# Fitting a minibinder to ureidoglycolate hydrolase

A lone histidine sits on a strand of ureidoglycolate hydrolase from Alphaproteobacteria, in a patch rich in leucine, valine and alanine. Nearby loops add several charged side chains. This patch is the target site for a 79-residue minibinder.

The target sequence: MRASITTSGSRLARRSPAPGSNATPHPGRRAMREIAAQPLTPEAFAPFGDVVAEVTRTALPFNGRPGARAVLEVVAPPGPSEPGRHVVSLMERHLHSTQAFLPLDGEAYLVVVAPDAPDGGPDLAGLAAFVVPGDTGVQYRTAVWHVPMTMLGASGRLAMHVHKDGSDADCEFRDVSPVGIRLGAVPAPPLPSSPL

The starting binder: DTLEDMKRVHEESEVLPELERKIAEEAEGGVYRLSEEEREEMERELRKYGFNRPQIFAFAFYLQVHWYEKYGIELHPFS

The predicted pose of the binder on its target:
């Protein structure tokens, strides 16, 4: 049986963003896989969670474990691993809690997420990276694969809302083959006022 | 720092205790959804204390934690 290549959308369905303004040289075919960070939109983020930008509707936090309690903490994530690019090699998820991040200092930050693979790990073919403006929060749904936060400004703090019981039982981690996230390809998005 | 500022404002504001009392008295089935007017009043109050927009969102999550812990009420923070 031959793999079907006949999806009607494949002939010219989309202008691939791959030939963006950033050149990507290939030094001897050892280049790490790369994707471009894209502007955050509620539509693109919807498989993973909610954009916290308007007061009209945000999904309620969820706590799936009776022994866990909501906490709000302030964190100061590091910057990108190098100028213009952040390398991802570890993903995590919280199996039984939502997790929200709210920027406190007006600095943009990087959100990297993936859908589930059939084996229960992250599906790297669907890995998505978002530039989030410093006036916008995000809330992951339970069990969404994500990367620890990265600030895109000089420094910045996020408020983090999550449910904890003092153990690591809600946390799951996966090492992944490294992926480079190109940061200079994404303009800061305007925040939509549309309903989620 | 920012969390200490949130706790201080929560304790010192004259507007937030009145909103808290109303929510505690009027929640139905353990849930309360802020009206647009209540949201705007809360935002106006927090802006007086110098909070910017993302800090106001973080304060909403702080209040949600507080409301659930103190009253067992699920506040919809931005309904």
């Amino acid at each position: 049986m031959r793999a079907s290549i006949t999806t009607s959308g494949s002939r010219l369905a989309r202008r691939s963003p791959a030939p963006g303004s950033n050149a990507t040289p290939h030094p001897g075919r050892r280049a790490m896989r790369e994707i471009a960070a894209q502007p955050l939109t509620p539509e693109a983020f919807a498989p993973f969670g909610d954009v916290v930008a308007e007061v009209t509707r945000t999904a309620l936090p969820f706590n799936g474990r009776p022994g866990a309690r909501a906490v709000l903490e302030v964190v100061a994530p590091p910057g990108p691993s190098e100028p213009g690019r952040h390398v991802v090699s570890l993903m995590e998820r919280h199996l039984h809690s939502t997790q929200a991040f709210l920027p406190l200092d007006g600095e943009a930050y990087l959100v990297v997420v993936a859908p589930d693979a059939p084996d229960g790990g992250p599906d790297l073919a669907g890995l998505a990276a978002f530039v989030v403006p410093g006036d916008t929060g995000v809330q992951y749904r339970t069990a969404v694969w994500h990367v620890p936060m990265t600030m895109l400004g000089a420094s910045g703090r996020l408020a983090m809302h999550v449910h904890k019981d003092g153990s690591d039982a809600d946390c799951e981690f996966r090492d992944v083959s490294p992926v480079g996230i190109r940061l200079g390809a994404v303009p800061a998005p305007p925040l939509p006022s549309s309903p989620l | 720092d920012t969390l200490e500022d949130m706790k201080r404002v929560h304790e010192e504001s004259e507007v937030l205790p009145e909103l808290e009392r109303k929510i505690a008295e009027e929640a139905e089935g353990g849930v309360y959804r802020l009206s647009e007017e209540e949201r705007e009043e809360m935002e106006r109050e927090l802006r007086k204390y110098g909070f910017n927009r993302p800090q106001i969102f973080a304060f909403a999550f702080y209040l949600q934690v507080h409301w659930y812990e103190k009253y067992g009420i699920e506040l919809h923070p931005f309904s």

All structures and outcomes here are computed rather than measured, with each edit judged from a predicted interface.

At the start, the binder's fourth helix lays Pro54, Gln55, Phe57, Ala58 and Phe61 across the site, while its Thr2 and Leu3 reach in from the N-terminus. Each mutant is made from, and compared with, the best design so far, called the template. Edits carry forward only when the mutant outranks it.

## P54L

Binder Pro54, early in helix 4, rests against target Pro103 and Asp135. Does leucine here make a weaker binder? Yes, the prediction is weaker, and proline stays.

Leucine keeps both neighbours and adds target Leu102, but the binder shifts: its Ala58 leaves that same leucine, and its Phe57 reaches target Glu54 and Val55. The larger side chain may disturb how the helix sits.

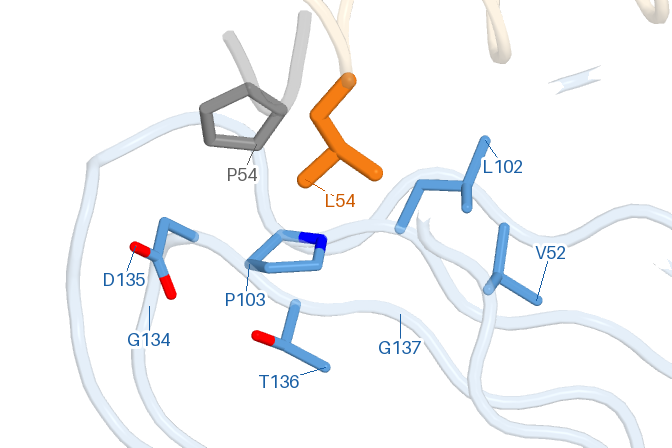
P54L, with the old side chain gray, the new one orange, and target residues including Leu102, Pro103 and Asp135 blue. Throughout, dashed lines are the polar contacts of just the one model drawn; the text follows the consensus of the predictions, so the two can differ.

## R39L

Binder Arg39, in helix 3, has no lasting contact with the target. Is the leucine mutant worse than the template? No, it is predicted to bind about as well, so the template stands.

Leucine meets target Val55, and in the shifted pose binder Pro77 finds target Pro61. These extra contacts apparently count for little.

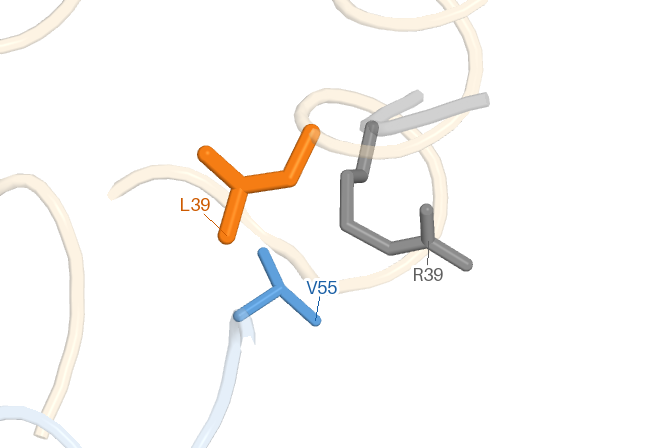
R39L beside target Val55.

## R39V/Y62H/E74P

Alongside Arg39, this mutant changes binder Tyr62 in helix 4 and Glu74 in strand 2, which graze target Leu72 and Leu60 respectively. Is the set beneficial, detrimental or neutral? Detrimental in the prediction, and it is dropped.

The valine meets target Val55, the histidine target Ile5 and Leu72, and the proline target Leu60. The added contacts do not explain the decline, and no single edit can be blamed.

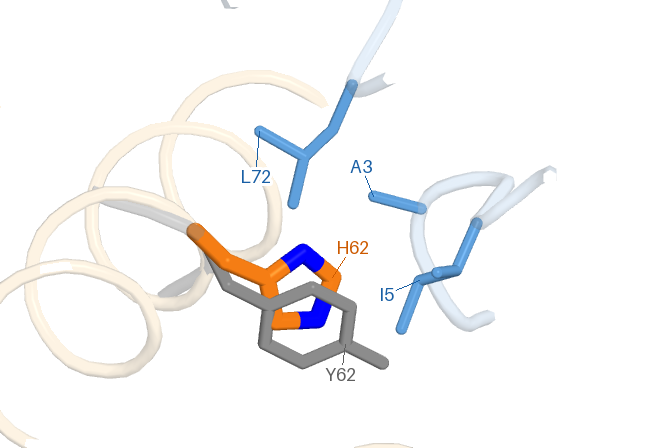
Y62H near target Ala3, Ile5 and Leu72, with the old binder laid onto the new pose.

## M6I

Binder Met6, in helix 1, makes no consistent contact. Would a colleague be right to expect poorer binding from isoleucine? No, computed binding is comparable, and methionine stays.

Isoleucine finds no steady partner either. The binder shifts, gaining contacts with target Glu54 and Thr58 while its Ala58 leaves target Leu102, perhaps an even trade.

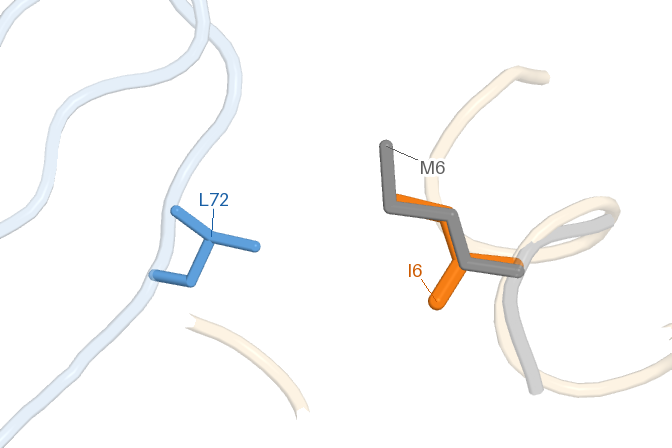
M6I with target Leu72.

## R53F

Binder Arg53, in helix 4, only brushes target Ala53 and Glu54. Does phenylalanine weaken binding? It is predicted to strengthen it, in fact, and this mutant becomes the template.

The pose adjusts, and the ring lies against target Val52, Ala53 and Glu54. A flat, nonpolar side chain probably covers this stretch better than a flexible, charged one.

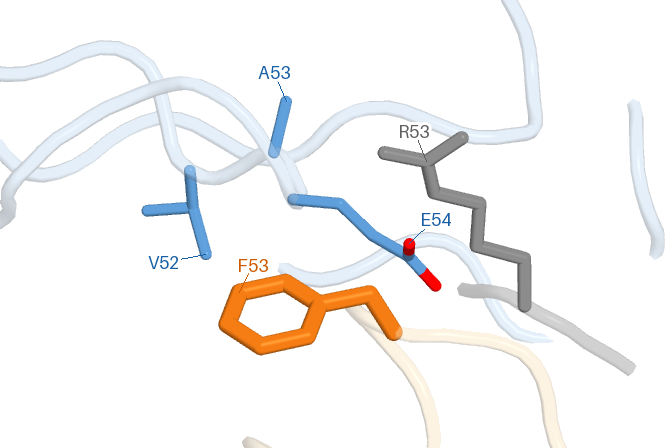
R53F beside target Val52, Ala53 and Glu54.

## E4L/P54I/F61L

Binder Glu4, in helix 1, has no regular partner. Binder Pro54 now touches target Leu102, Pro103 and Asp135, and binder Phe61 touches target Pro61, Leu102 and His161. Does this mutant bind worse than the template? Yes, by prediction, so it is set aside.

Binder Leu4 stays free, and Ile54 adds target Val52 and Thr136, but binder Leu61 retains only target His161. Losing the ring's broad reach is a plausible cost, though the edits are not separated.

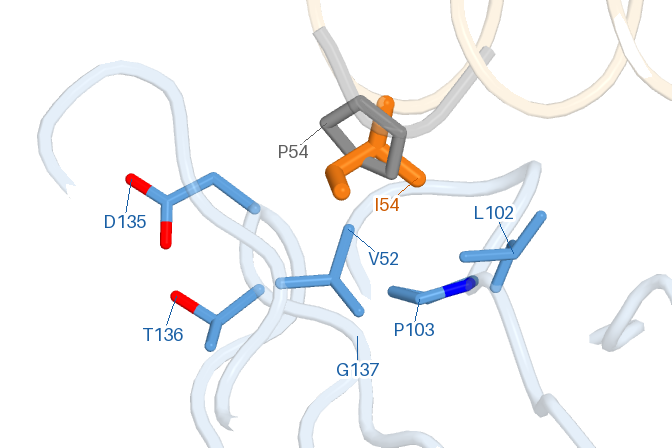
P54I among target Val52, Leu102, Pro103, Asp135 and Thr136.

## L3F/P54L/Q64L

Pro54 changes here with binder Leu3, which leans from helix 1 onto target Val74, and binder Gln64 in helix 4, which touches target Ala70 and hydrogen-bonds to target His161. Do the edits help, hurt or do neither? They hurt predicted binding badly, and none is kept.

The mutant has no reliable modelled pose, so its contacts cannot be read. Leucine cannot make glutamine's side-chain hydrogen bond, which may contribute.

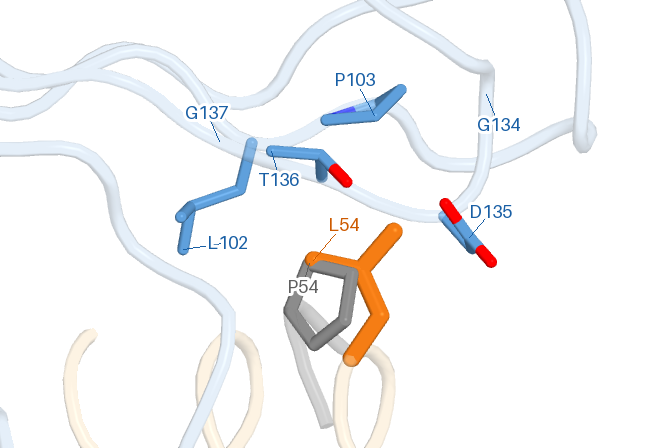
P54L with target residues including Leu102, Pro103 and Asp135.

## F53R/V65S/F78L

Binder Phe53 covers target Val52 through Glu54, and binder Val65, in helix 4, sits on target Ala70 and Val71. Phe78, in the binder's tail, skims target Leu60 and Pro61. Is it true that this mutant binds more poorly? Yes, far more poorly in the prediction, and the template holds.

Binder Arg53 has no stable contact, Ser65 hydrogen-bonds to target His161, and binder Leu78 grazes target Arg57. The pose moves, and the salt bridge from binder Arg47 to target Glu54 is lost. The new hydrogen bond probably cannot repay the loss of two nonpolar patches.

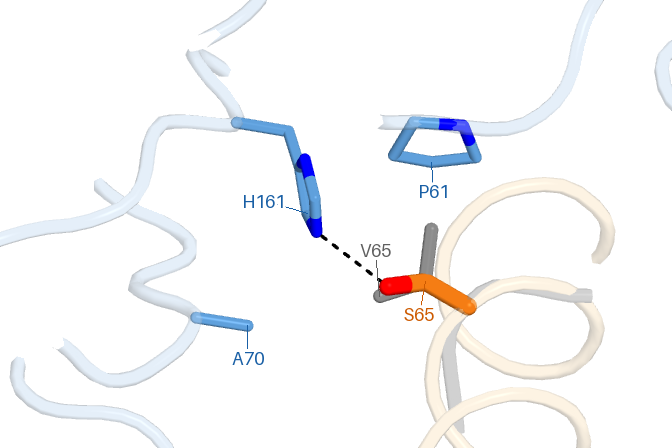
V65S near target Pro61, Ala70 and His161, with the old binder laid onto the new pose.

## P54W

Binder Pro54 still lies against target Leu102, Pro103 and Asp135. Does tryptophan make a weaker binder? Yes, a much weaker one is predicted, and proline remains.

No dependable pose emerges. The double ring is likely too large for the space between these target residues.

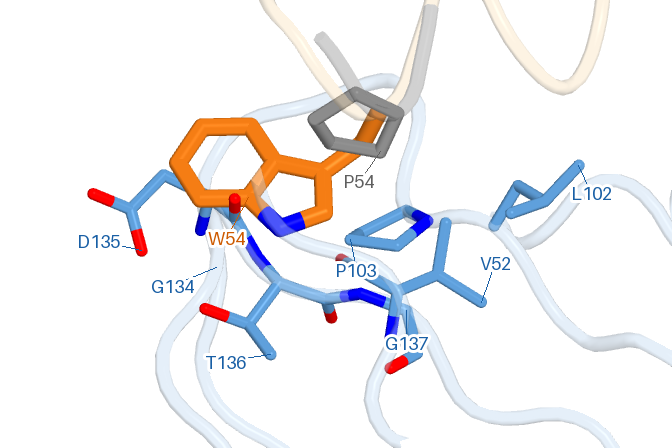
P54W laid onto the earlier design's pose, near target Val52, Leu102, Pro103 and Asp135.

## S79N

Ser79, the binder's C-terminal residue, lightly touches target Leu60. Is asparagine worse here? No, modelled binding is about the same, and serine stays.

Asparagine makes the same glancing contact, as might be expected when one small polar residue replaces another at the rim.

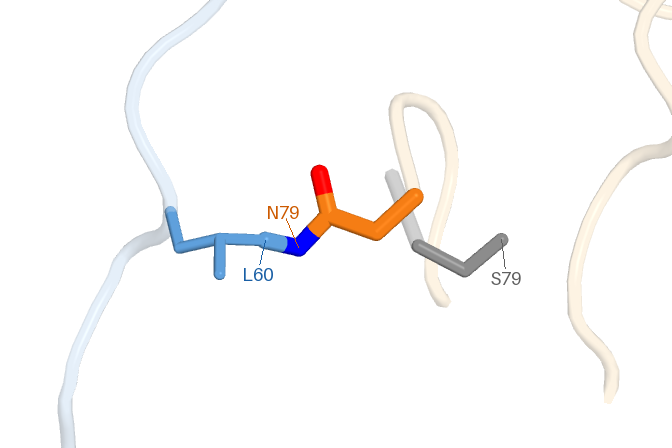
S79N beside target Leu60.

## F57V

Binder Phe57, in helix 4, presses on target Val52, Thr58 and Leu102. Is valine beneficial, detrimental or neutral? Strongly beneficial in the prediction, and F57V joins R53F in the template.

Valine keeps target Val52 and Leu102 and exchanges Thr58 for Ala59. Binder Leu3 gains target Leu104 and Arg157, although binder Pro54 loses target Pro103. A compact side chain may let the helix sit more comfortably than the ring does.

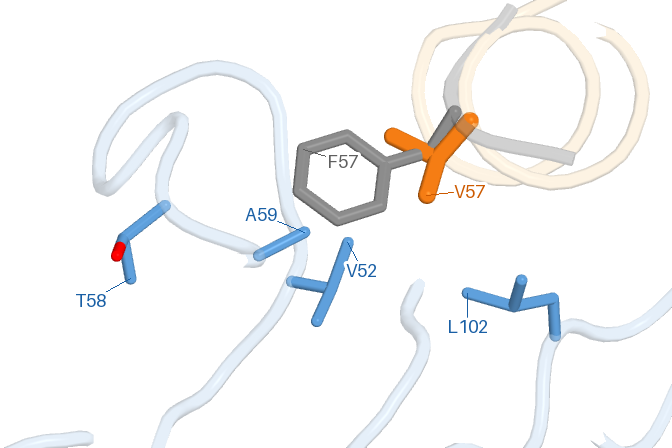
F57V among target Val52, Thr58, Ala59 and Leu102.

## F53L/Q55E/A58E

In helix 4, binder Phe53 contacts target Val52, Ala53, Glu54 and Arg57. Binder Gln55 hydrogen-bonds to the backbone of target Leu104, and binder Ala58 touches target Leu102. Would a colleague be right to expect poorer binding? Yes, computed binding is far poorer, and the edits are discarded.

The binder cannot be placed with confidence. Two new negative charges beside target leucines could be costly to bury, though losing the ring may matter too.

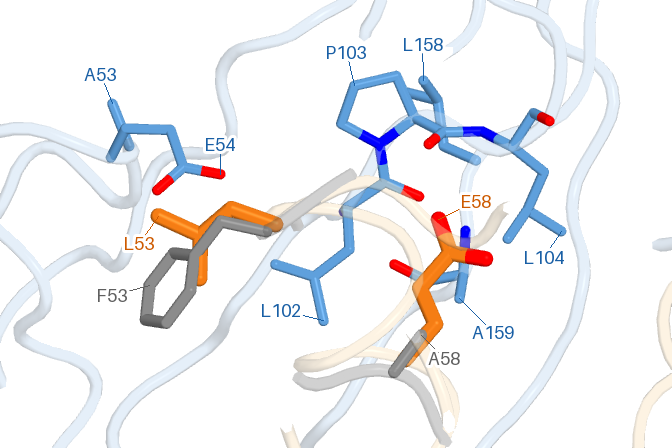
F53L and A58E laid onto the earlier design's pose, near target Ala53, Glu54, Leu102 and Leu104.

## N52Q

Binder Asn52, in the loop before helix 4, brushes target Gly134 and Asp135. Does the longer glutamine weaken binding? Yes, according to the prediction, so asparagine stays.

Glutamine reaches target Ser193 and the pose shifts. Some contacts form, but binder Asp1 loses its salt bridge to target Arg157, and binder Thr2 its hydrogen bond to the backbone of target Leu104. The rearrangement seems to cost more than it returns.

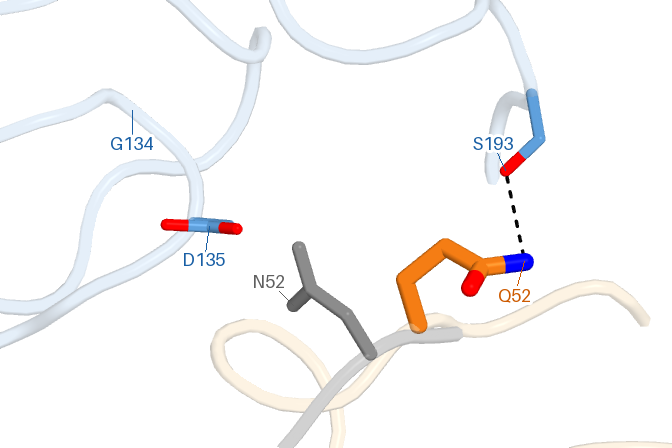
N52Q with target Gly134, Asp135 and Ser193.

## D1M/P54L/W67M

Binder Asp1 pairs with target Arg157 but also lies near the like-charged target Asp105. Binder Pro54 touches target Leu102, Asp135 and Thr136, while binder Trp67, in helix 4, has no steady partner. Is this mutant worse than the template? No, it is predicted to bind better, and all three edits carry forward.

Binder Met1 rests on target Leu104 and makes a backbone hydrogen bond to target Asp105. Binder Leu54 contacts target Val52, Pro103, Asp135 and Thr136, while binder Met67 stays free. In the shifted pose, binder Met6 also reaches target Leu104.

Relief of charge repulsion may help. Since P54L alone ranks worse on the starting design, leucine either suits this template better or is offset by its companion edits.

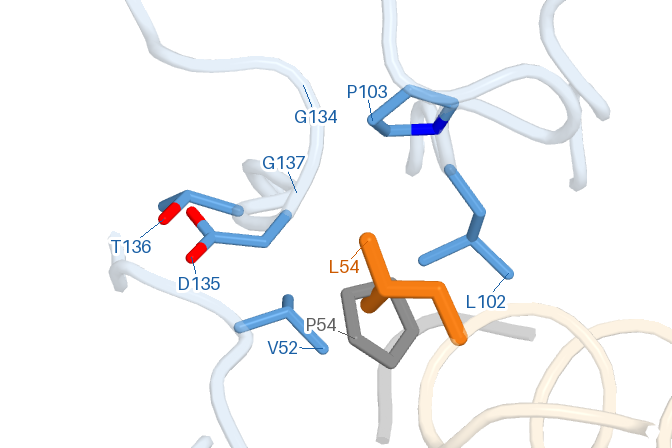
P54L among target Val52, Leu102, Pro103, Asp135 and Thr136.

## L54K

Binder Leu54 lies among target Val52, Pro103, Asp135 and Thr136. Is lysine a gain, a loss or neither? A large predicted loss, so leucine stays.

Lysine touches target Leu102, Pro103 and Asp135 and hydrogen-bonds to the Pro103 backbone, but forms no salt bridge. Binder Met1 and Thr2 lose contacts too. A charge is probably hard to accommodate in this partly nonpolar spot.

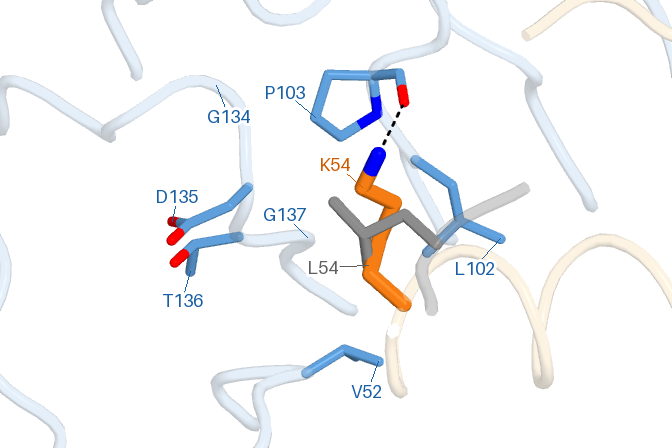
L54K among target Val52, Leu102, Pro103 and Asp135.

## E41L

Binder Glu41, in helix 3, makes no lasting target contact. Is it true that leucine here binds more poorly? No, predicted binding is comparable, and the template is unchanged.

Leucine does not engage the target either, which likely explains the indifference.

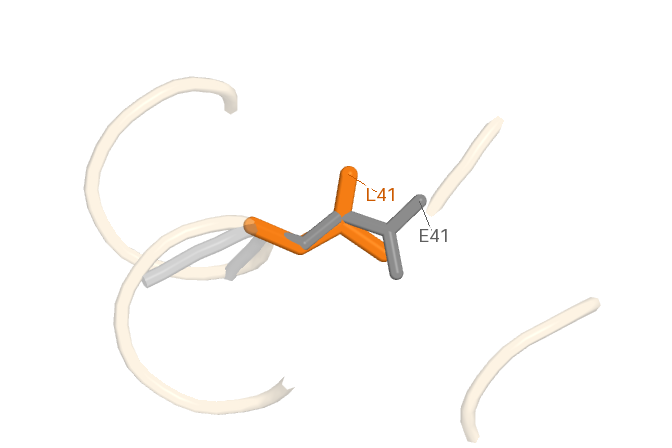
E41L, with no target residue close enough to be drawn.

## D1M/R53F/P54L/F57V/W67M together

The best design overall carries these five edits. It ranks far above the start, and its interface is predicted with confidence.

Its sequence: MTLEDMKRVHEESEVLPELERKIAEEAEGGVYRLSEEEREEMERELRKYGFNFLQIVAFAFYLQVHMYEKYGIELHPFS

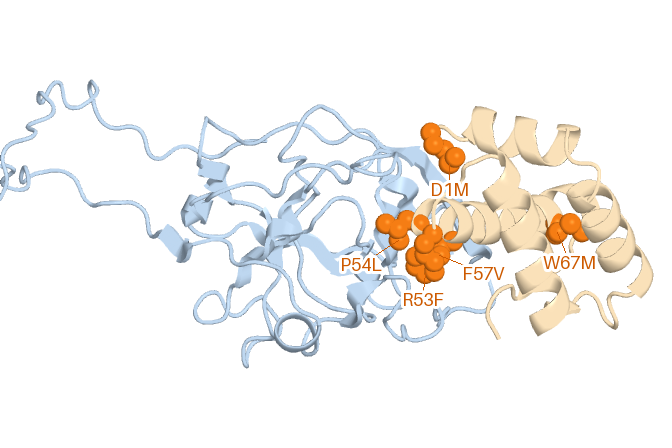
The final complex, with the target pale blue, the binder pale orange and side chains that differ from the start as orange spheres.

## What this target wants from a binder

The predictions favor a largely nonpolar face on helix 4, with each side chain sized to its spot. The clearest evidence comes from single edits: phenylalanine at binder position 53, over target Val52 through Glu54, and a compact valine at binder position 57, against target Leu102. Binder position 54 takes proline or, in the final setting, leucine.

The best model also keeps binder Phe61 against target Leu102 and His161, and binder Val65 on target Ala70 and Val71. Binder Met1, Leu3 and Met6 together cover target Leu72, Val74 and Leu104. Polar links run from binder Gln55 to the target Leu104 backbone, from binder Gln64 to target His161, and from binder Arg47 to target Glu54. The separate worth of these contacts is untested.

The predictions disfavor tryptophan or lysine at binder position 54 and glutamine at 52. With less certainty, because the edits come in groups, they argue against glutamates at 55 and 58 and against giving up binder Phe61, Gln64 or Val65. Adding leucine at peripheral binder positions 39 or 41 brings no predicted gain.